# A minibinder against a serine aminopeptidase S33 domain-containing protein

The target was a serine aminopeptidase S33 domain-containing protein, and its site was a surface made mostly of loops and helices.

Target sequence: MTSAQLTAAGSVPTAAAWDNPPAVAPRGTVILIAGRGEHPGLYERFGNRIASDGYRVRVVGDPTAHGKTVASQVQQLSTDPDLPAPRVLAGSDAGAAFAAALVATGKVRVDGLILVGLPGGEATATGIREWEWETELDERTACPTHQARLDADVSVRRGALTVPVPRSWITDGDLRRVTVPVLGLHGTADILSPLPAARERYAGAPVAEFVTIDGGKHDALNDATHRTAAAVVVLFLERLRAGADLPEIARWTPWS

The 64-residue starting binder: MSARRRRDFIRNVEGVEFLRELALKRAREAAAKTGDLEALEKEVKRIEEAYKKNMRLVFKYFLA

Predicted complex (target, then binder):
């Protein structure tokens, strides 16, 4: 018998980091909680993209695997004096539900909240039959590069989307209690978190914007439209720097 | 309705149906382990109410 078969839960993934260029003054911090089956390194493309605009990005692992440790990592990062304000907590999939719960219950204090593919209240999005891996890939993302990354990555937990998102995270994550600005980012073709039920969760949040990606899948930050998603995130961060009421910086003007 | 909007409507209907079926499967599995049929009945009612609400939201969002 190998030592791996005798080991209890393995070591907690180390937070991943992507920093602003050294010559650019830091503009703020994004702390991202990964989704089910993910590890922090899967956010390399997103992390590099956000960091290039002057933000510091930290990514922590799947809360369904290591919930207490993930919460502790987020609390430590959110109070780290070396990480610049504004500080934003973000999450994807189960990480979105967990981020909402941490902020709504007051366990983590941040200046803004970004929720990606937020579950609408049900545990998992799987049908009666277990999905084949190819189906899981297709429902996560339409990006061929990201599909290839997931398919080749031995640290990704296949079948993790069958793990339920705890109902307590849904009930604790009452966005009516979140007084900081909230950005929701959601694919219109997401069957793991159907859009209308997820959208309903934002309805009473004091300052919230809900952005849909036409035809988008569940993992919006790593979907075929990842450039659009990143641009939406950067715009939210820049507006948050301008004020908690999210002032418009750029405005479309009608021709008449 | 555009083809893209119709496709998204269909996928959201499928998502709400999958979530209902999954929730019912789990509720029955839990009851099989505990034998608690009152808890099962209560959970099934909660699931059906959520299903009705969520499906109504899908129709309202895509067909309004």
């Amino acid at each position: 018998m190998t030592s791996a078969q005798l080991t209890a839960a393995g070591s907690v993934p180390t937070a991943a980091a992507w920093d602003n260029p050294p010559a650019v003054a830091p503009r703020g911090t994004v702390i991202l909680i990964a989704g089910r089956g993910e590890h922090p390194g899967l956010y390399e493309r997103f992390g590099n993209r956000i960091a290039s605009d002057g933000y510091r990005v930290r990514v922590v692992g799947d809360p369904t695997a290591h919930g207490k440790t993930v919460a502790s990592q987020v609390q430590q990062l959110s109070t780290d004096p070396d990480l610049p304000a504004p500080r934003v907590l973000a999450g994807s999939d189960a990480g979105a539900a967990f981020a909402a719960a941490l902020v709504a219950t007051g366990k983590v204090r941040v200046d803004g909240l970004i929720l990606v593919g937020l579950p609408g209240g049900e545990a998992t999005a799987t049908g009666i039959r277990e999905w084949e891996w190819e189906t899981e890939l297709d429902e996560r993302t339409a990006c061929p590069t990201h599909q290839a990354r997931l398919d080749a990555d031995v640290s990704v937990r296949r079948g993790a989307l069958t793990v339920p998102v705890p109902r307590s995270w849904i009930t604790d994550g009452d966005l009516r209690r979140v007084t900081v600005p909230v950005l929701g980012l959601h694919g219109t073709a997401d069957i793991l978190s159907p859009l209308p039920a997820a959208r309903e969760r934002y309805a009473g949040a004091p300052v919230a914007e809900f952005v849909t990606i036409d035809g988008g899948k569940h993992d919006a930050l790593n979907d075929a439209t990842h450039r659009t998603a990143a641009a939406v995130v950067v715009l939210f961060l820049e507006r948050l720097r301008a004020g908690a009421d999210l002032p418009e910086i750029a405005r479309w003007t009608p021709w008449s | 309705m555009s083809a893209r909007r119709r496709r998204d409507f269909i996928r959201n209907v499928e998502g709400v149906e999958f979530l209902r079926e999954l929730a019912l499967k789990r509720a029955r599995e839990a009851a099989a382990k505990t034998g608690d049929l009152e808890a099962l009945e209560k959970e099934v009612k909660r699931i059906e109410e959520a299903y009705k609400k969520n499906m109504r939201l899908v129709f309202k969002y895509f067909l309004a």

Binder helix 1 ran from target D214, across the T188–P194 loop, to T126 and I128, while helix 2 covered the target's L195–E200 helix and reached R167. Every structure and binding effect described here was a computational prediction, not a measurement.

## Helix 1 and the target's loops

The first step, G to S at position 15, gave a predicted binder equivalent to the starting design. Glycine had only grazed target I191 and P194, whereas serine rested against both and hydrogen-bonded to the I191 backbone. The added contacts brought no evident benefit, and glycine stayed.

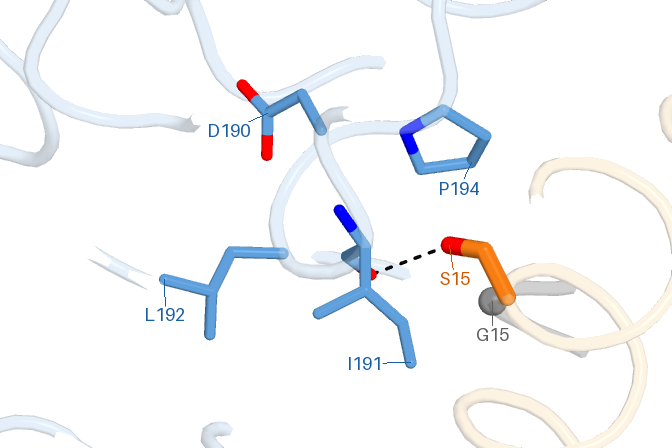
G to S at position 15 beside target I191 and P194, with the old side chain gray, the new one orange and target residues blue. Only one of the repeated predictions is pictured each time, with dashes for its possible hydrogen bonds; the text follows the consensus of the predictions, so the two can differ.

With L to Q at position 22, binding was expected to increase greatly. Leucine had leaned on target T126; glutamine instead lay against I128 and hydrogen-bonded to E130 and the R129 backbone. An amide probably suited this loop because it could pair with polar groups that leucine could not. The substitution was kept.

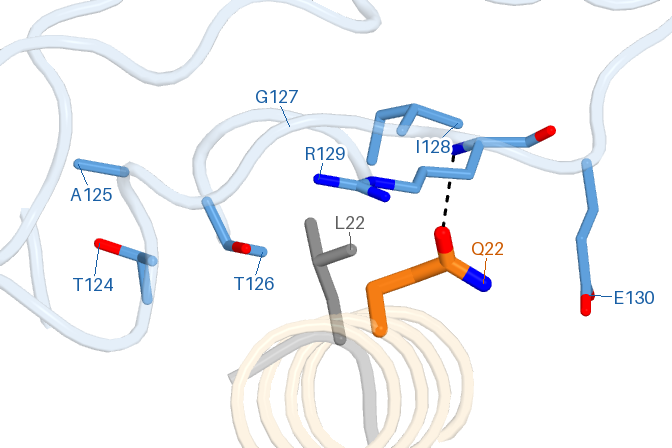
L to Q at position 22 along target T124–E130.

## Around target T188–P196

Carrying R to P at position 11 and Y to W at position 61, the binder was predicted to attach far less firmly. No reliable pose emerged, leaving only the old contacts to reason from. Binder R11 had formed a salt bridge with target E139 and a hydrogen bond to the A189 backbone, while binder Y61 had covered target L195, P196 and R199. Proline could have disrupted helix 1 as well as removing those bonds, or tryptophan could have been too bulky. Their effects could not be separated, and both were dropped.

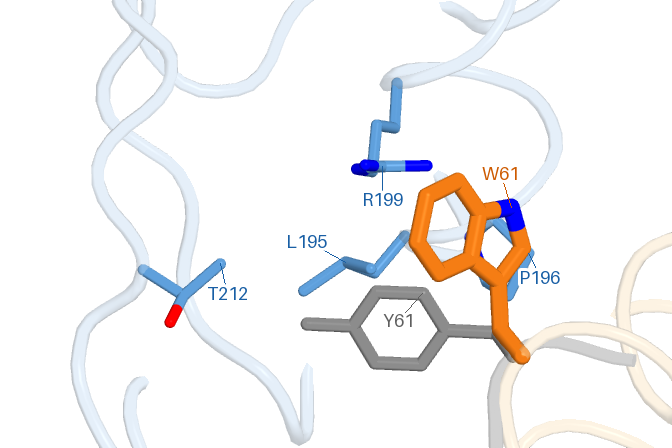
Y to W at position 61, with the variant laid onto the earlier design's pose near target L195, P196 and R199.

Relative to the best design so far, N to L at position 12 made a much poorer predicted binder. Asparagine had hydrogen-bonded to the target backbone at both T188 and L195. Leucine touched target P194 and P196 but could make neither bond, and binder D8, Q22 and F62 each lost a packing contact. The amide seemed to hold the helix in register, and N12 was retained.

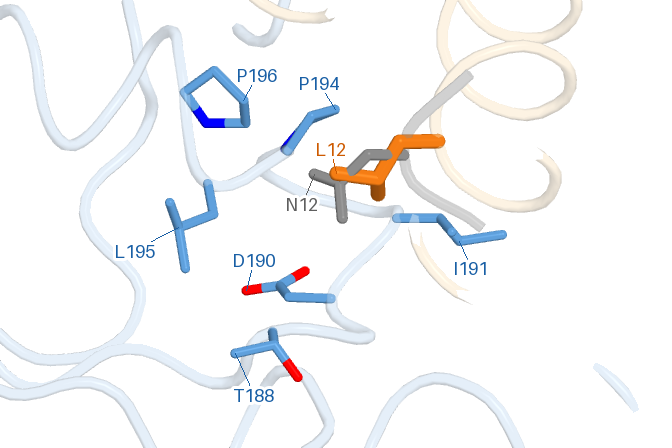
N to L at position 12 among target T188, P194, L195 and P196.

After D to L at position 8, binding was expected to stay level. Aspartate had hydrogen-bonded to target T188 and lain against it; leucine settled against T188 and A189. Either that bond mattered little or the packing compensated. D8 stayed.

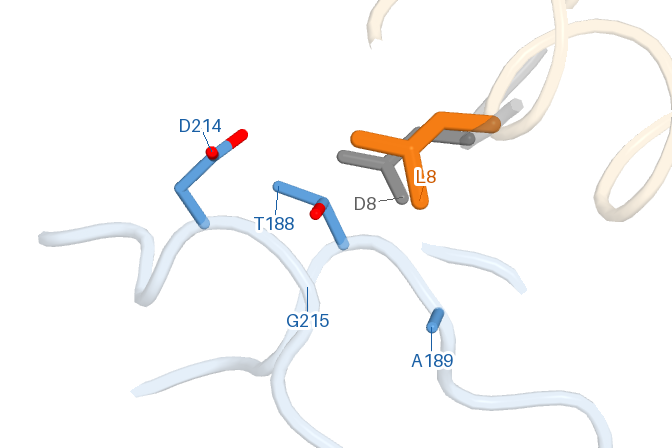
D to L at position 8 near target T188 and A189.

With G to A at position 15 and L to F at position 19, the modelled binder attached less firmly. Alanine made a fuller contact with target I191. Phenylalanine kept leucine's contacts with target T124 and P194 but exchanged T126 for I128 and L192. Although binder D8 gained target A189, binder V16 came off target P194 and binder Q22 off target I128. The ring may have displaced its neighbours, but neither substitution was tested alone, and neither was kept.

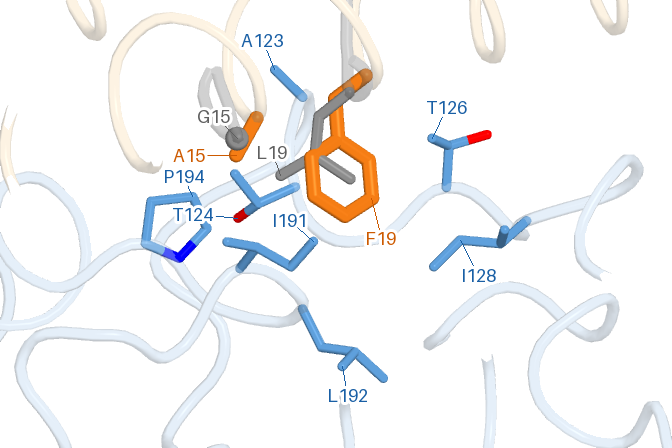
G to A at position 15 and L to F at position 19 facing target T124, I128, I191, L192 and P194.

On helix 2, V to Y at position 58 produced a far poorer binder in the prediction. Valine had sat against target P196, and the tyrosine variant could not be placed with confidence. I suspect there was too little room for the ring. Valine remained.

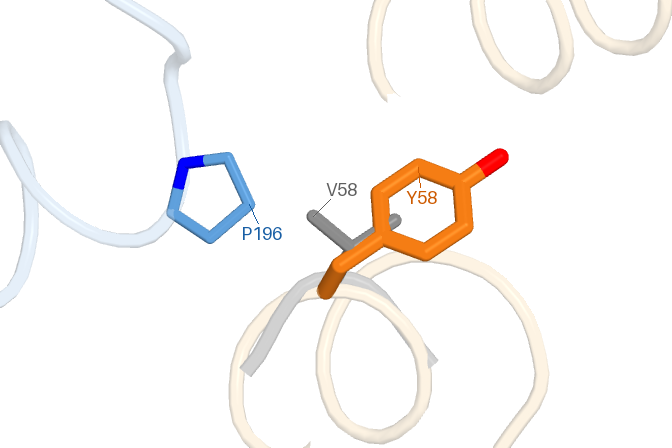
V to Y at position 58 beside target P196.

## The middle of the interface and the T126–E130 loop

Once G to S at position 15 was combined with K to E at position 25, binding was expected to increase. Serine again hydrogen-bonded to the target's I191 backbone and touched I191 and P194. Binder position 25 traded a salt bridge with target E130 for one with R129, and binder F18 came to rest on target I191. Serine alone had made no clear difference in the starting design, so the gain could have reflected the glutamate, the pairing, or serine behaving differently alongside Q22. Both substitutions were carried forward.

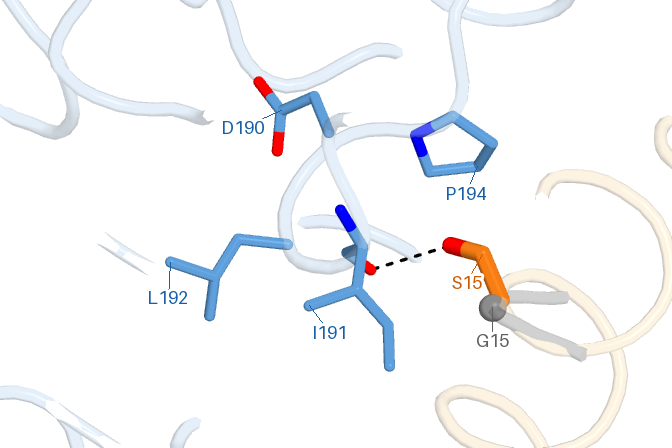
G to S at position 15 beside target D190, I191, L192 and P194.

Carrying L to S at position 19, the binder was predicted to hold on far less firmly. Leucine had spanned target T124 and P194, but serine scarcely reached A123, T124 and T126. Binder R26 picked up contacts with target T126 and R129, yet binder F18 left target I191 and binder R4 lost its salt bridge to target D214. This central position apparently needed hydrophobic bulk, and leucine stayed.

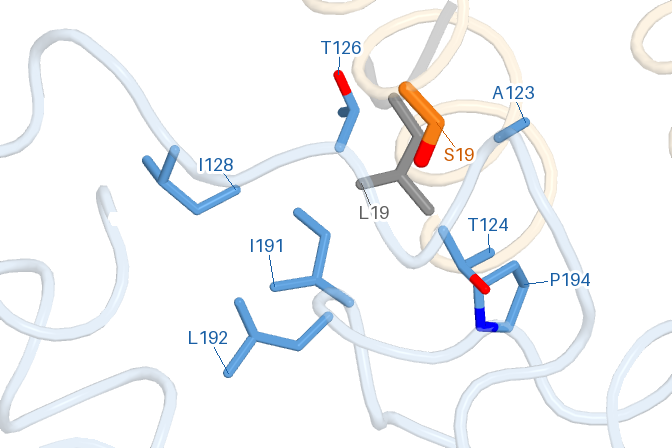
L to S at position 19 near target A123, T124, T126 and P194.

Compared with the best design so far, V to M at position 58 made a poorer predicted binder and was set aside. Both side chains touched target P196, so the contacts did not explain the decline. Together with the tyrosine result, it suggested a preference for a compact residue.

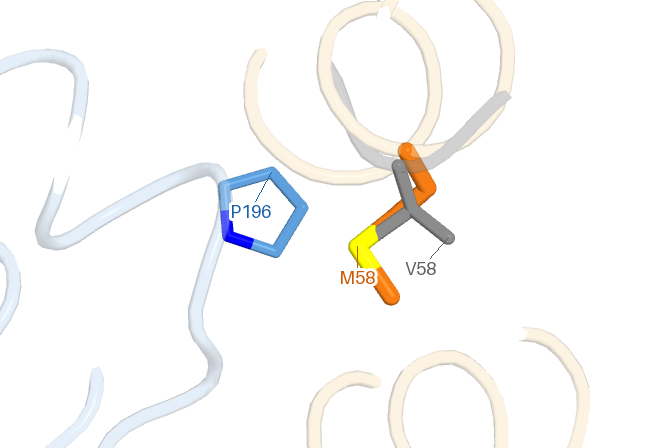
V to M at position 58 beside target P196.

With R to N at position 26, binding was expected to rise. Arginine had reached toward target P164 and the T162 backbone. Asparagine instead hydrogen-bonded to target T126, R129 and the G127 backbone, and lay against R129. A short amide, able both to donate and to accept hydrogen bonds, appeared well matched to this loop. This became the best design so far.

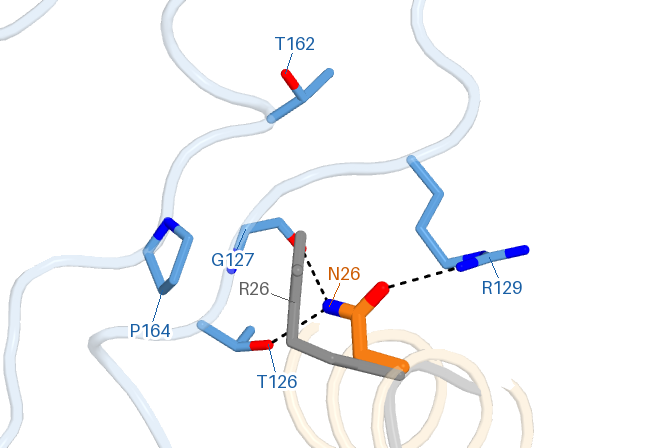
R to N at position 26 with target T126, G127, R129, T162 and P164.

After the reversal of E to K at position 25, the binder was predicted to attach about as firmly. Glutamate by now simply rested against target R129. Lysine restored the salt bridge to target E130, while binder E29 gained packing against target R129. With opposite charges adjacent on the loop, either side chain could evidently find a partner, so glutamate looked dispensable in this background. The design nevertheless kept E25.

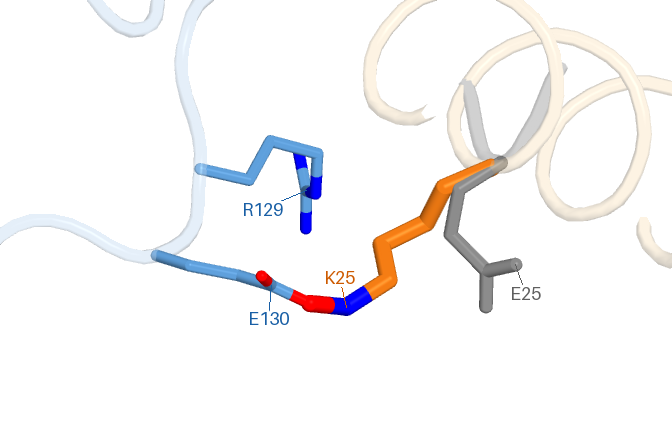
E to K at position 25 beside target R129 and E130.

N to D at position 26 gave a poorer computed binder. Aspartate kept the hydrogen bond to target T126 and formed a salt bridge with R129, but the G127 backbone bond disappeared, as did the contact of binder A23 with target T126. Aspartate lacks the amide's donor group, and its charge apparently did not make up for that. N26 was retained.

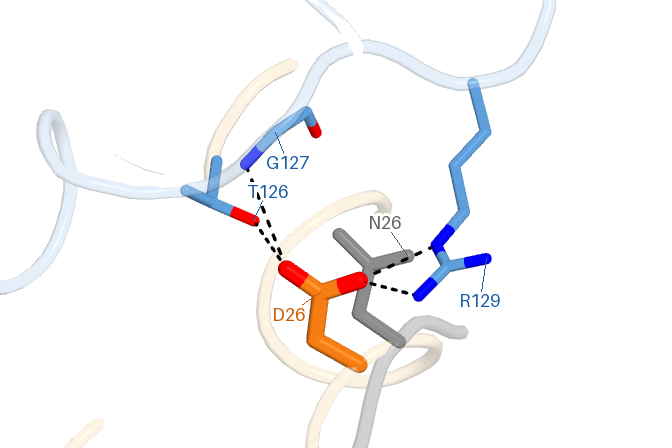
N to D at position 26 near target T126, G127 and R129.

## The E122–R167 patch and the T188–L195 backbone

With R to S at position 46, binding was expected to remain level. This helix 2 arginine had formed a salt bridge with target E122 but also sat near the positive charge of target R167. Serine only brushed E122, so the lost attraction and relieved repulsion may have cancelled. R46 stayed.

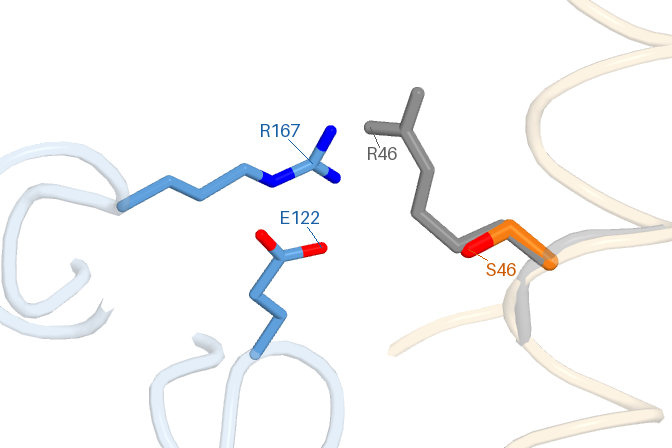
R to S at position 46 near target E122 and R167.

Carrying N to V at position 12, the binder was predicted to attach much less firmly. Valine kept the contact with target P196 but lost both backbone hydrogen bonds. Binder Q22 gained contacts with target E130, while binder S15, F18 and N54 each lost packing. Two hydrophobic residues of different sizes had now fared badly here, pointing to the amide's bonds as the likely requirement. Valine was rejected.

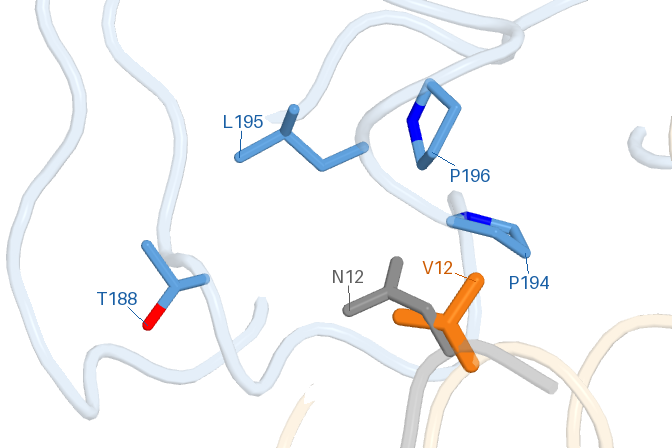
N to V at position 12 among target T188, P194, L195 and P196.

## The whole interface

The best design overall carried G to S at position 15, L to Q at position 22, K to E at position 25 and R to N at position 26. It was predicted to bind far better than the start, with a confidently modelled interface.

Final sequence: MSARRRRDFIRNVESVEFLREQALENAREAAAKTGDLEALEKEVKRIEEAYKKNMRLVFKYFLA

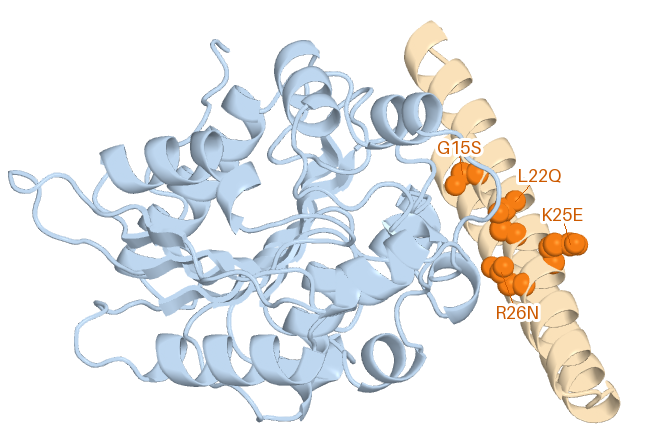
The final complex, with the target pale blue, the binder pale orange and the side chains that differ from the start as orange spheres.

The predictions favored amides where the target offered its backbone: binder N12 against target T188 and L195, and binder Q22 and N26 along the target's T126–E130 loop. They also favored moderately sized aliphatic residues against the target's prolines, with binder L19 on P194 and binder V58 on P196. Binder R11 and Y61 looked worth preserving, although they were only changed together. Serine was accommodated at position 15, and positions 8, 25 and 46 tolerated quite different chemistry. The substitutions to avoid, on these predictions, were hydrophobic residues at 12, a small polar residue or possibly an aromatic one at 19, aspartate in place of asparagine at 26, and larger side chains at 58.